The site on this SMI1/KNR4 family protein from Bacteroidales posed a mixed chemical problem. Aspartates and glutamates lay among exposed aromatic rings, so a binder had to cover greasy surface without leaving the neighbouring carboxylates short of water or polar partners. The binder was a nanobody, numbered here sequentially along its chain. All structures and binding outcomes were computed, and none was measured in an assay.

Target sequence: MEQSIPNLFEIVYSNVGGTKYNVEEQKYMDFIPGFLLIHIDEWISHYRKLAQITNNIYFPILCNYSSDYIAMNGLTGEICEIFHDEESIGVLFKDSNHFFKTLVANYKNNVYFLDDDGYLDYDEDKEYEVASQLNPDVAYWKI

Starting nanobody: DVQLQASGGGSVQAGGSLRLSCVASQNVFKFRYPGWYRQVPGSQRERVALIRNRIISYAGSVEGRFTISRDNAKNSIYLQMNNLKPEDSAVYYCRALRRYYYWGQGTQVTVSS

The two are predicted to dock like this:
């Protein structure tokens, strides 16, 4: 998990110009639309919160300001979407490799882009198209 | 700044229907987590319906009776409420997520026996 996070930082910041602006910190912290990459100094705090929400072992990767997470299931290695007010957990990717490949493809295919306010935005139809092609065994992307 | 405006509430007899609307000043319902919540005075605000990307979930008490929908071209979400019961009486709030939650001002729904 931690070994993957530094590589993800390098890949994203090298390939996405919008995250390199330092005009307004909050606008440029999104790693994917609506979620920011958890800083290493805050990781343990988020890990503990996620354990309380799920009563299970998850390794947080992304969060928002509302205690929702994109995290790796510590037992299965699946990358999951976890919302604080939902009981069900959505599996997004089989493992971190599929997560990273899909993320890179989304940036390369302009699935992600900056809106007029400088926030990272996305094309939902393109996102499902790219993600379903790269993750054919994941039901989340086939709906 | 994102502003949400909820409307469509009112008074109705039990068994009746209402359709709530919520329009946003920006195109924010395309993101995950557009939803409807409700609150009775003295209680916590509770989830009614939520769109989680393309997955829709409902509170158990309204499943089969309420339907959330989204129209991104109009920056709007809706809540169709059928077979209303007195326990559905509440202020209904729409919600959107961009970086944190934005709430509408609420619209009152009152269901009489």
């Amino acid at each position: 998990m931690e070994q993957s996070i530094p590589n993800l930082f390098e890949i994203v910041y090298s390939n996405v110009g919008g995250t390199k602006y330092n005009v307004e910190e909050q606008k440029y912290m999104d790693f994917i639309p609506g979620f920011l990459l958890i800083h290493i100094d805050e990781w343990i705090s988020h890990y503990r919160k996620l354990a309380q929400i799920t009563n299970n072992i998850y390794f947080p990767i992304l969060c928002n300001y509302s205690s929702d997470y994109i995290a790796m299931n510590g037992l299965t290695g699946e990358i999951c979407e976890i919302f604080h007010d939902e009981e069900s957990i959505g599996v997004l990717f089989k493992d971190s490799n599929h997560f990273f490949k899909t993320l890179v493809a989304n940036y390369k295919n302009n699935v992600y882009f900056l809106d007029d306010d400088g926030y990272l935005d996305y094309d939902e139809d393109k996102e499902y198209e790219v993600a379903s092609q790269l993750n054919p065994d994941v039901a989340y992307w086939k709906i | 700044d994102v502003q949400l405006q909820a409307s469509g509430g009112g008074s109705v007899q039990a068994g009746g229907s209402l359709r709530l609307s919520c329009v946003a000043s920006q195109n924010v319902f395309k993101f995950r987590y557009p939803g409807w919540y409700r609150q009775v005075p003295g209680s916590q605000r509770e989830r009614v319906a939520l769109i989680r990307n393309r997955i829709i979930s409902y509170a158990g008490s309204v499943e089969g009776r309420f339907t959330i929908s989204r129209d991104n071209a109009k920056n709007s979400i809706y809540l169709q409420m059928n077979n209303l019961k007195p326990e559905d009486s509440a202020v209904y709030y729409c919600r959107a997520l961009r970086r944190y939650y934005y709430w509408g001002q609420g619209t009152q729904v009152t269901v009489s026996s």

In the starting model, CDR1 lay against the target's Pro33, Phe83, Asp121 and Tyr122, CDR2 reached Glu81, Asp125 and Tyr128, and CDR3 ran past Tyr65, His84 and Asp115. A script chose the swaps and made each variant from the best design so far, the incumbent. Below, the swapped residues are always the nanobody's.

With tyrosine in place of Arg99, one would expect the first variant to bind about as tightly as the start. The CDR3 arginine had rested against the target's Gln26 and Tyr65, with a main-chain hydrogen bond to the latter. Tyrosine lost that bond and Gln26, but stayed beside Tyr65, touched Tyr119 and hydrogen-bonded to Asp30. The trade apparently came out even, and the start remained the incumbent.

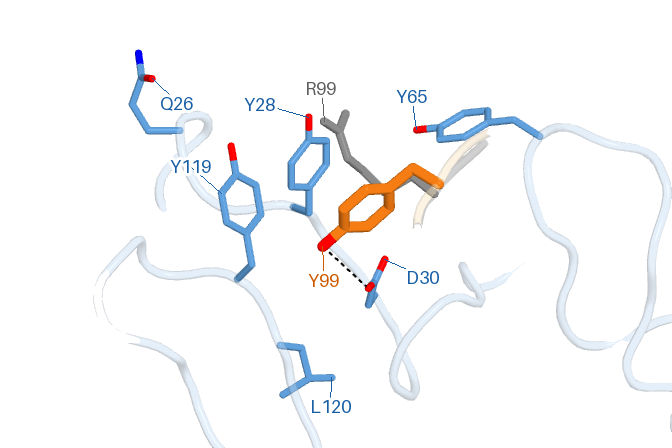
Tyrosine in place of Arg99 near Gln26, Asp30 and Tyr65, with the old side chain gray, the new one orange and target residues blue. These views use one predicted model apiece and draw its polar contacts as dashes; the text follows the consensus of the predictions, so the two can differ.

With valine in place of Arg54, predicted affinity decreased. This CDR2 arginine had formed a salt bridge with the target's Asp125, lain along Tyr128 and Ile143, and hydrogen-bonded to the Ile143 backbone. Valine has neither the reach nor the charge for that job, which probably explains the loss. The variant could not be placed reliably and was dropped.

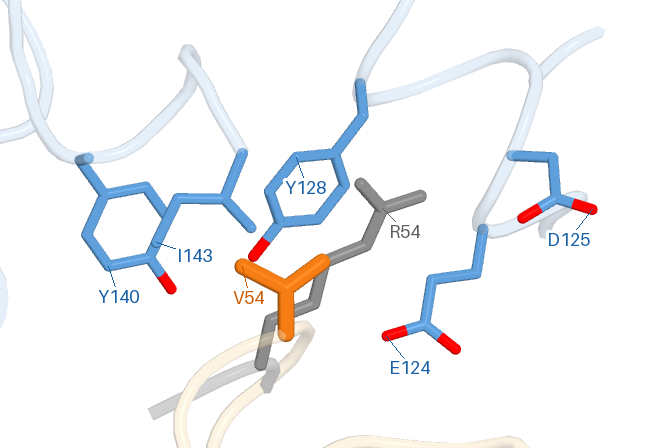
Valine in place of Arg54, with Asp125, Tyr128 and Ile143 of the target.

Asparagine in place of Tyr33 was likely beneficial for binding, and this variant became the incumbent. Both side chains met the target's Phe83 from CDR1, but now the nanobody's Arg32 reached that ring too. A smaller neighbour may have let the loop settle closer. Elsewhere, the salt bridge from framework Arg47 to the target's Glu86 lapsed, as did contacts with its Tyr119 and Tyr128.

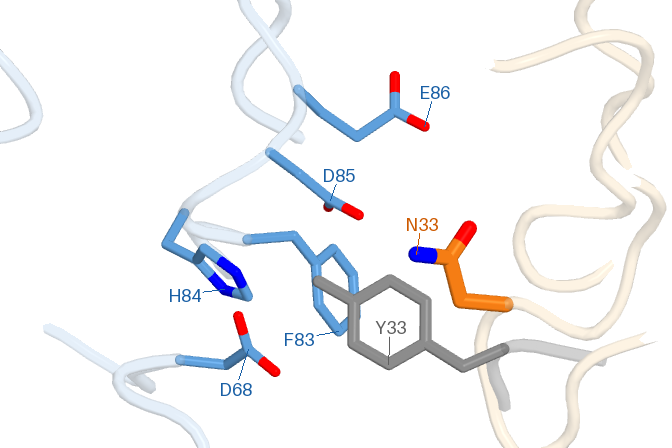
Asparagine in place of Tyr33, with the target's Phe83, His84 and Glu86.

Introduced together, glutamate in place of Arg54 and isoleucine in place of Tyr100 produced a large loss in predicted binding, and the incumbent stood. No dependable pose emerged. Glutamate would bring a negative charge toward the target's Asp125, while isoleucine removed the ring that had leaned on its Tyr65. The charge reversal fitted the valine result, although either swap could have contributed.

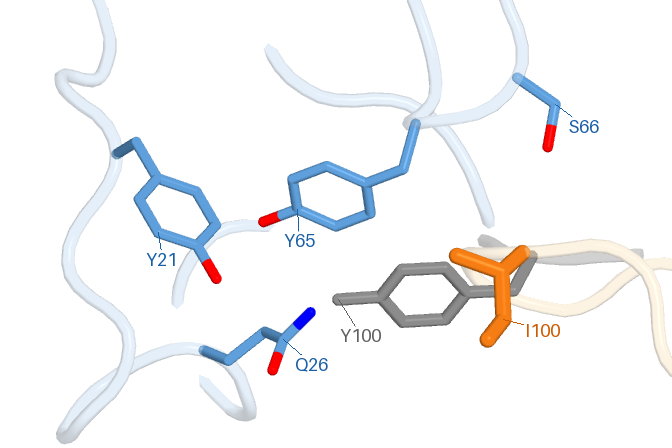
Isoleucine in place of Tyr100, laid onto the earlier design's pose near the target's Tyr65 and Ser66.

One would expect the variant with glycine in place of Phe31 and isoleucine in place of Leu50 to bind far more weakly than the incumbent. Phe31 had covered the target's Pro33, Asp121 and Tyr122, and Leu50 had touched its Glu86. Glycine would strip away that cover and loosen CDR1, but with both swaps present and no trustworthy pose, the cause stayed open. Neither was kept.

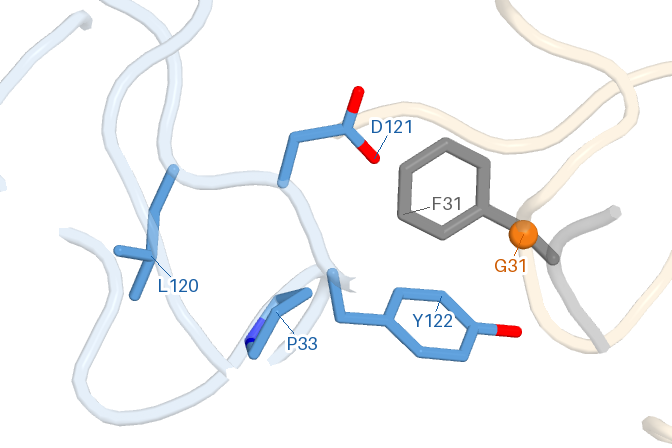
Glycine in place of Phe31, with Pro33, Asp121 and Tyr122 of the target.

Predicted affinity fell steeply with alanine in place of Lys30, and the swap was rejected. The CDR1 lysine had paired with the target's Asp121 and both touched and hydrogen-bonded to Tyr122. Alanine could keep main-chain bonds in principle, yet the variant found no convincing pose, suggesting that the long, charged side chain helped anchor the loop.

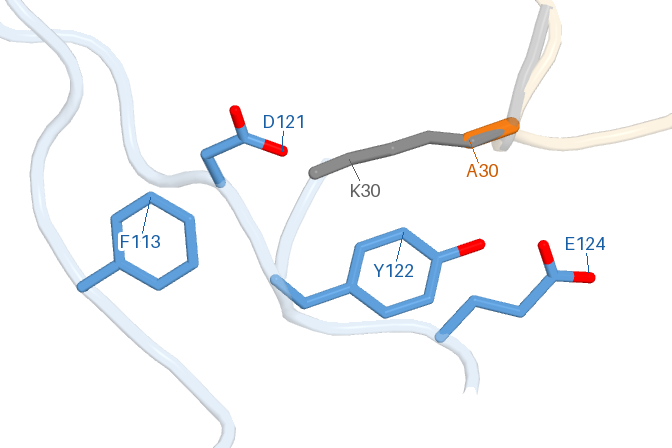
Alanine in place of Lys30, laid onto the earlier design's pose beside the target's Asp121 and Tyr122.

Glutamine in place of Arg32, with tryptophan in place of Arg98, was likely very detrimental to binding and was set aside. Arg32 had lain against the target's Phe35 and Phe83 while bridging to Glu81, and Arg98 had bridged to Asp115. The pair removed positive charge from both CDR1 and CDR3, plausibly a high price on an acidic surface, and the complex could not be modelled with confidence.

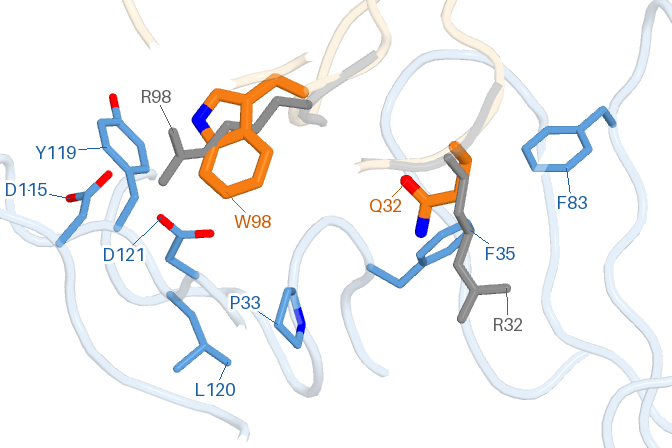
Glutamine in place of Arg32 and tryptophan in place of Arg98, laid onto the earlier design's pose near the target's Phe35, Phe83 and Asp115.

Introduced alone, isoleucine in place of Arg32 produced a large predicted loss in binding, so the incumbent stayed. The pose was again uncertain. Isoleucine could offer grease to the target's Phe35 and Phe83, but this position seemed to need arginine's length and flat, charged tip, which can lie against aromatic rings and still serve a polar partner.

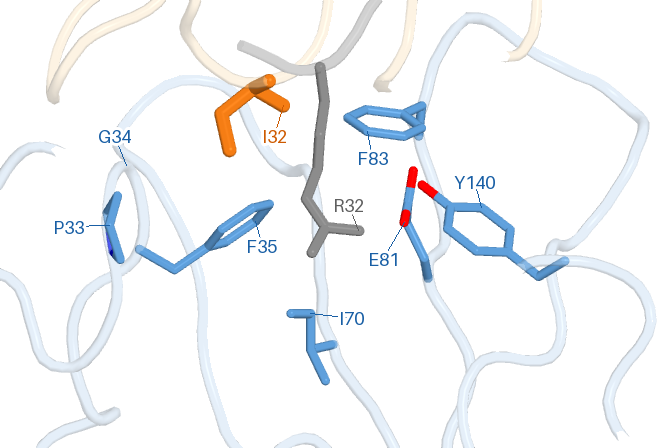
Isoleucine in place of Arg32, with the target's Phe35, Glu81 and Phe83.

With leucine in place of Ile55 and glycine in place of Arg98, one would expect much weaker binding, and neither swap went forward. Ile55 had rested on the target's Ile143, and leucine would change the shape of that contact. Glycine gave up the salt bridge to Asp115 and probably made CDR3 floppier. There was no reliable pose, and the effects could not be separated.

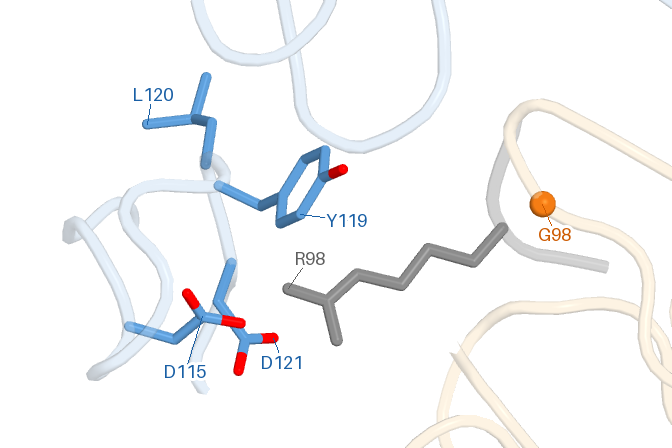
Glycine in place of Arg98, laid onto the earlier design's pose near the target's Asp115 and Tyr119.

With histidine in place of Phe29 and tyrosine in place of Arg99, predicted affinity increased, giving a new incumbent. Phe29 had made no lasting contact, whereas histidine reached the target's Asp121. Tyr99 exchanged arginine's salt bridge to Asp30 for a hydrogen bond, kept the main-chain bond to Tyr65, and added contacts with Gln26, Gly34 and Ser66. The nanobody's Arg47 regained the target's Glu86, while its Lys30 lost the hydrogen bonding to Tyr122. Tyr99 had been neutral earlier, but before Asn33 arrived, so histidine could not take sole credit.

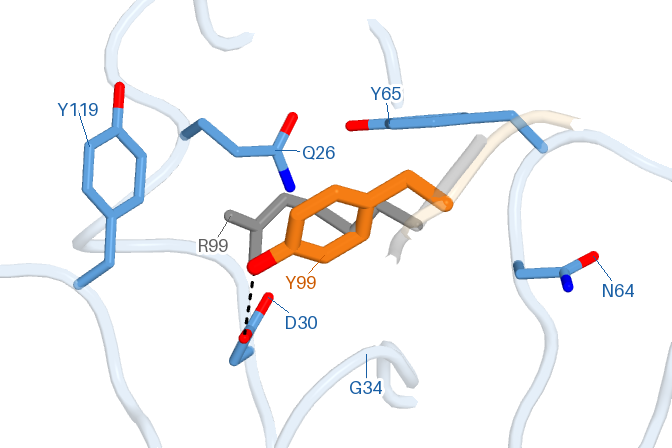
Tyrosine in place of Arg99, with Asp30, Gly34 and Tyr65 of the target.

Phenylalanine in place of Leu97 was likely to be strongly detrimental to binding and was discarded. The CDR3 leucine had sat against the target's Phe83. Another aromatic ring might seem a natural partner, but the variant had no credible pose, perhaps because the larger, stiffer side chain did not fit.

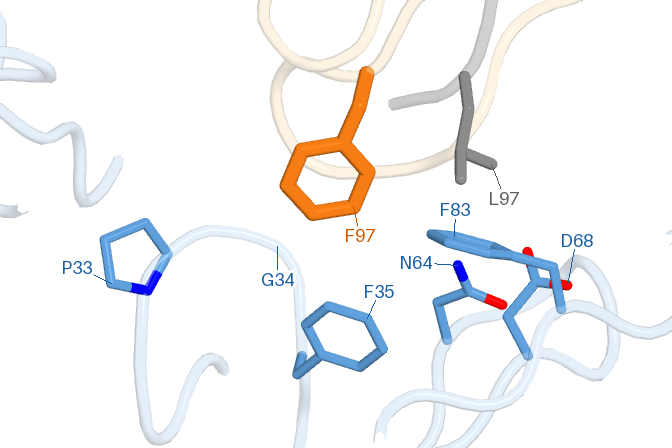
Phenylalanine in place of Leu97, with the target's Phe35, Asp68 and Phe83.

Tyrosine in place of Asn33 and lysine in place of Arg98 together produced a large loss in predicted binding, leaving the incumbent unchanged. The restored tyrosine kept the target's Phe83, reached Phe35 and hydrogen-bonded to Glu81. Lysine met Tyr119, where arginine had only grazed Leu120. However, the nanobody's Arg32 lost Phe35, and its Asn53 lost Glu81 and Tyr140. Tyrosine may have taken over its neighbours' partners, though the lysine could also have mattered.

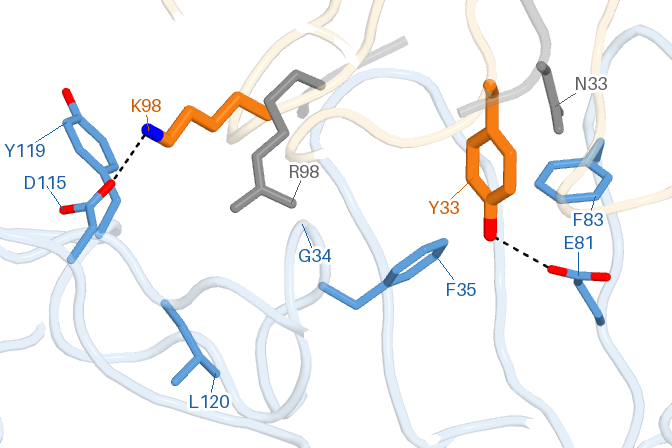
Tyrosine in place of Asn33 and lysine in place of Arg98, with the target's Phe35, Glu81, Phe83 and Tyr119.

One would expect the variant with leucine in place of Asn33 to bind more tightly, and it became the incumbent. Both residues touched the target's Phe83, so the contacts alone did not explain the gain. Leucine is close to asparagine in size but nonpolar, and probably suited the ring better without bringing back tyrosine's bulk.

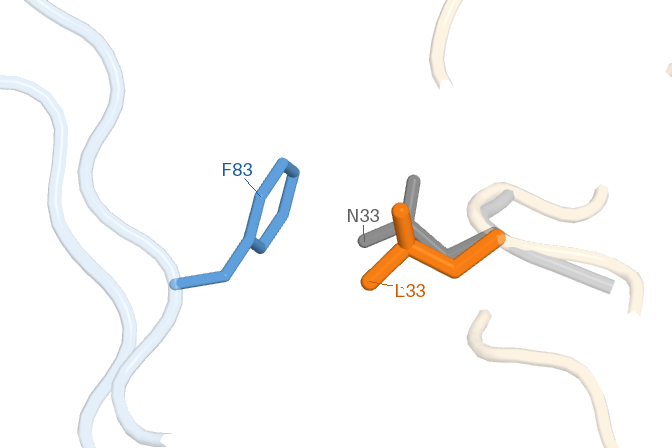
Leucine in place of Asn33, beside the target's Phe83.

With tyrosine in place of both Arg32 and Leu33, predicted affinity dropped sharply, and the pair was rejected. Tyr32 lay against the target's Pro33 and Tyr122, abandoning Phe35, Phe83 and arginine's hydrogen bond to the Pro33 backbone. Tyr33 kept Phe83 and again bonded to Glu81. In CDR2, Arg52 lost its bonds to the target's Ser88 and Asn53 left Tyr140, suggesting that the disturbance spread beyond CDR1.

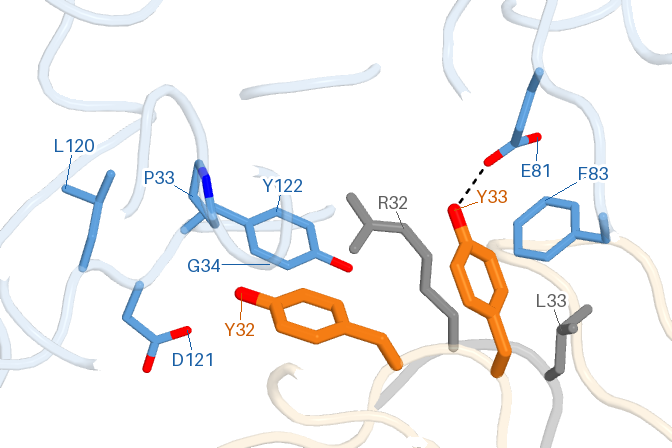
Tyrosine in place of Arg32 and Leu33, with the target's Pro33, Glu81, Phe83 and Tyr122.

Aspartate in place of Leu33, with isoleucine in place of Arg52, was likely very harmful to binding and was not kept. Arg52 had bridged to the target's Glu81, touched Phe83 and hydrogen-bonded to Ser88. Isoleucine could make none of those polar links, and aspartate would set a carboxylate against Phe83, near Glu81. Either might explain why no stable placement was predicted.

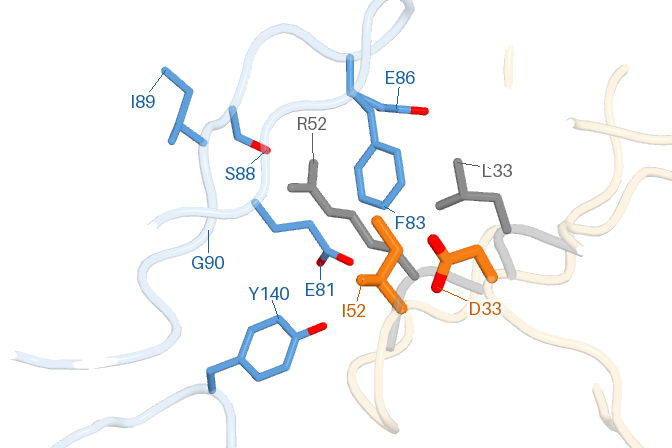
Isoleucine in place of Arg52 and aspartate in place of Leu33, with the target's Glu81, Phe83 and Ser88.

Introduced into the incumbent, lysine in place of Tyr99 and arginine in place of Tyr101 produced a large predicted loss in binding, and both were dropped. Tyr99 had covered the target's Gly34 and Tyr65 and bonded to Asp30, while Tyr101 had lain against Ser66 and His84 and bonded to Asp68. The variant's pose was unresolved. Despite the nearby acids, flexible cations apparently could not replace both rings, although arginine had been tolerated at position 99.

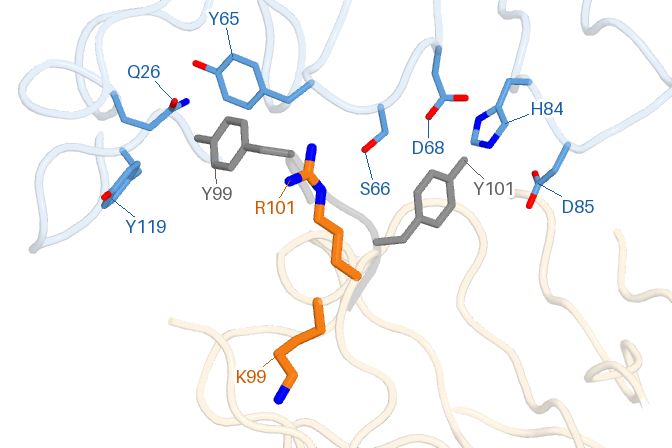
Lysine in place of Tyr99 and arginine in place of Tyr101, laid onto the earlier design's pose near the target's Tyr65, Asp68 and His84.

The best design overall carried histidine in place of Phe29, leucine in place of Tyr33 and tyrosine in place of Arg99. It was predicted to bind far better than the start, with moderate confidence in the modelled interface.

Final nanobody: DVQLQASGGGSVQAGGSLRLSCVASQNVHKFRLPGWYRQVPGSQRERVALIRNRIISYAGSVEGRFTISRDNAKNSIYLQMNNLKPEDSAVYYCRALRYYYYWGQGTQVTVSS

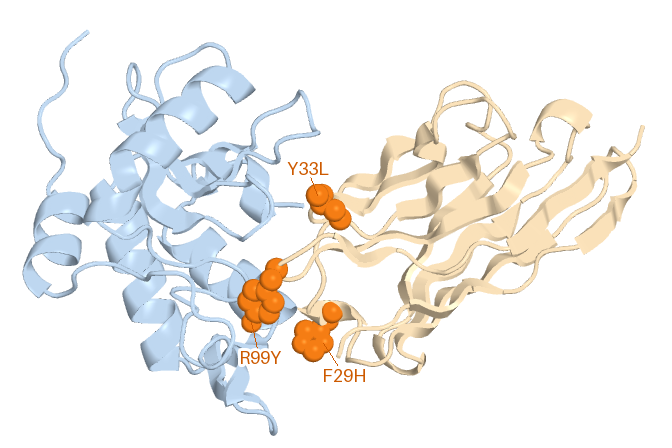
The whole final complex, with the target pale blue, the nanobody pale orange and side chains that differ from the start as orange spheres.

For this target, the predictions favored long, positive side chains around a compact nonpolar patch. Single swaps argued for keeping the nanobody's Lys30, which ended beside the target's Asp115 and Asp121, its Arg32 against Phe35 and Phe83, and its Arg54 at Asp125. The final model also paired the nanobody's Arg47, Arg52, Arg70 and Arg95 with the target's Glu86, Glu81, Glu124 and Asp85, respectively, though none was tested alone. Against the target's Phe83, leucine was the best residue tried at nanobody positions 33 and 97. Support for His29, Phe31, Arg98 and the CDR3 tyrosines at 99 to 101 came only from combined swaps and modelled contacts.

The predictions argued against bulky rings at positions 33 and 97, short nonpolar replacements for the anchoring lysine and arginines and, less certainly, new negative charges facing the target's acids. They favored preserving the existing fit, since even a new hydrogen bond could accompany much weaker predicted binding when neighbouring residues lost their partners.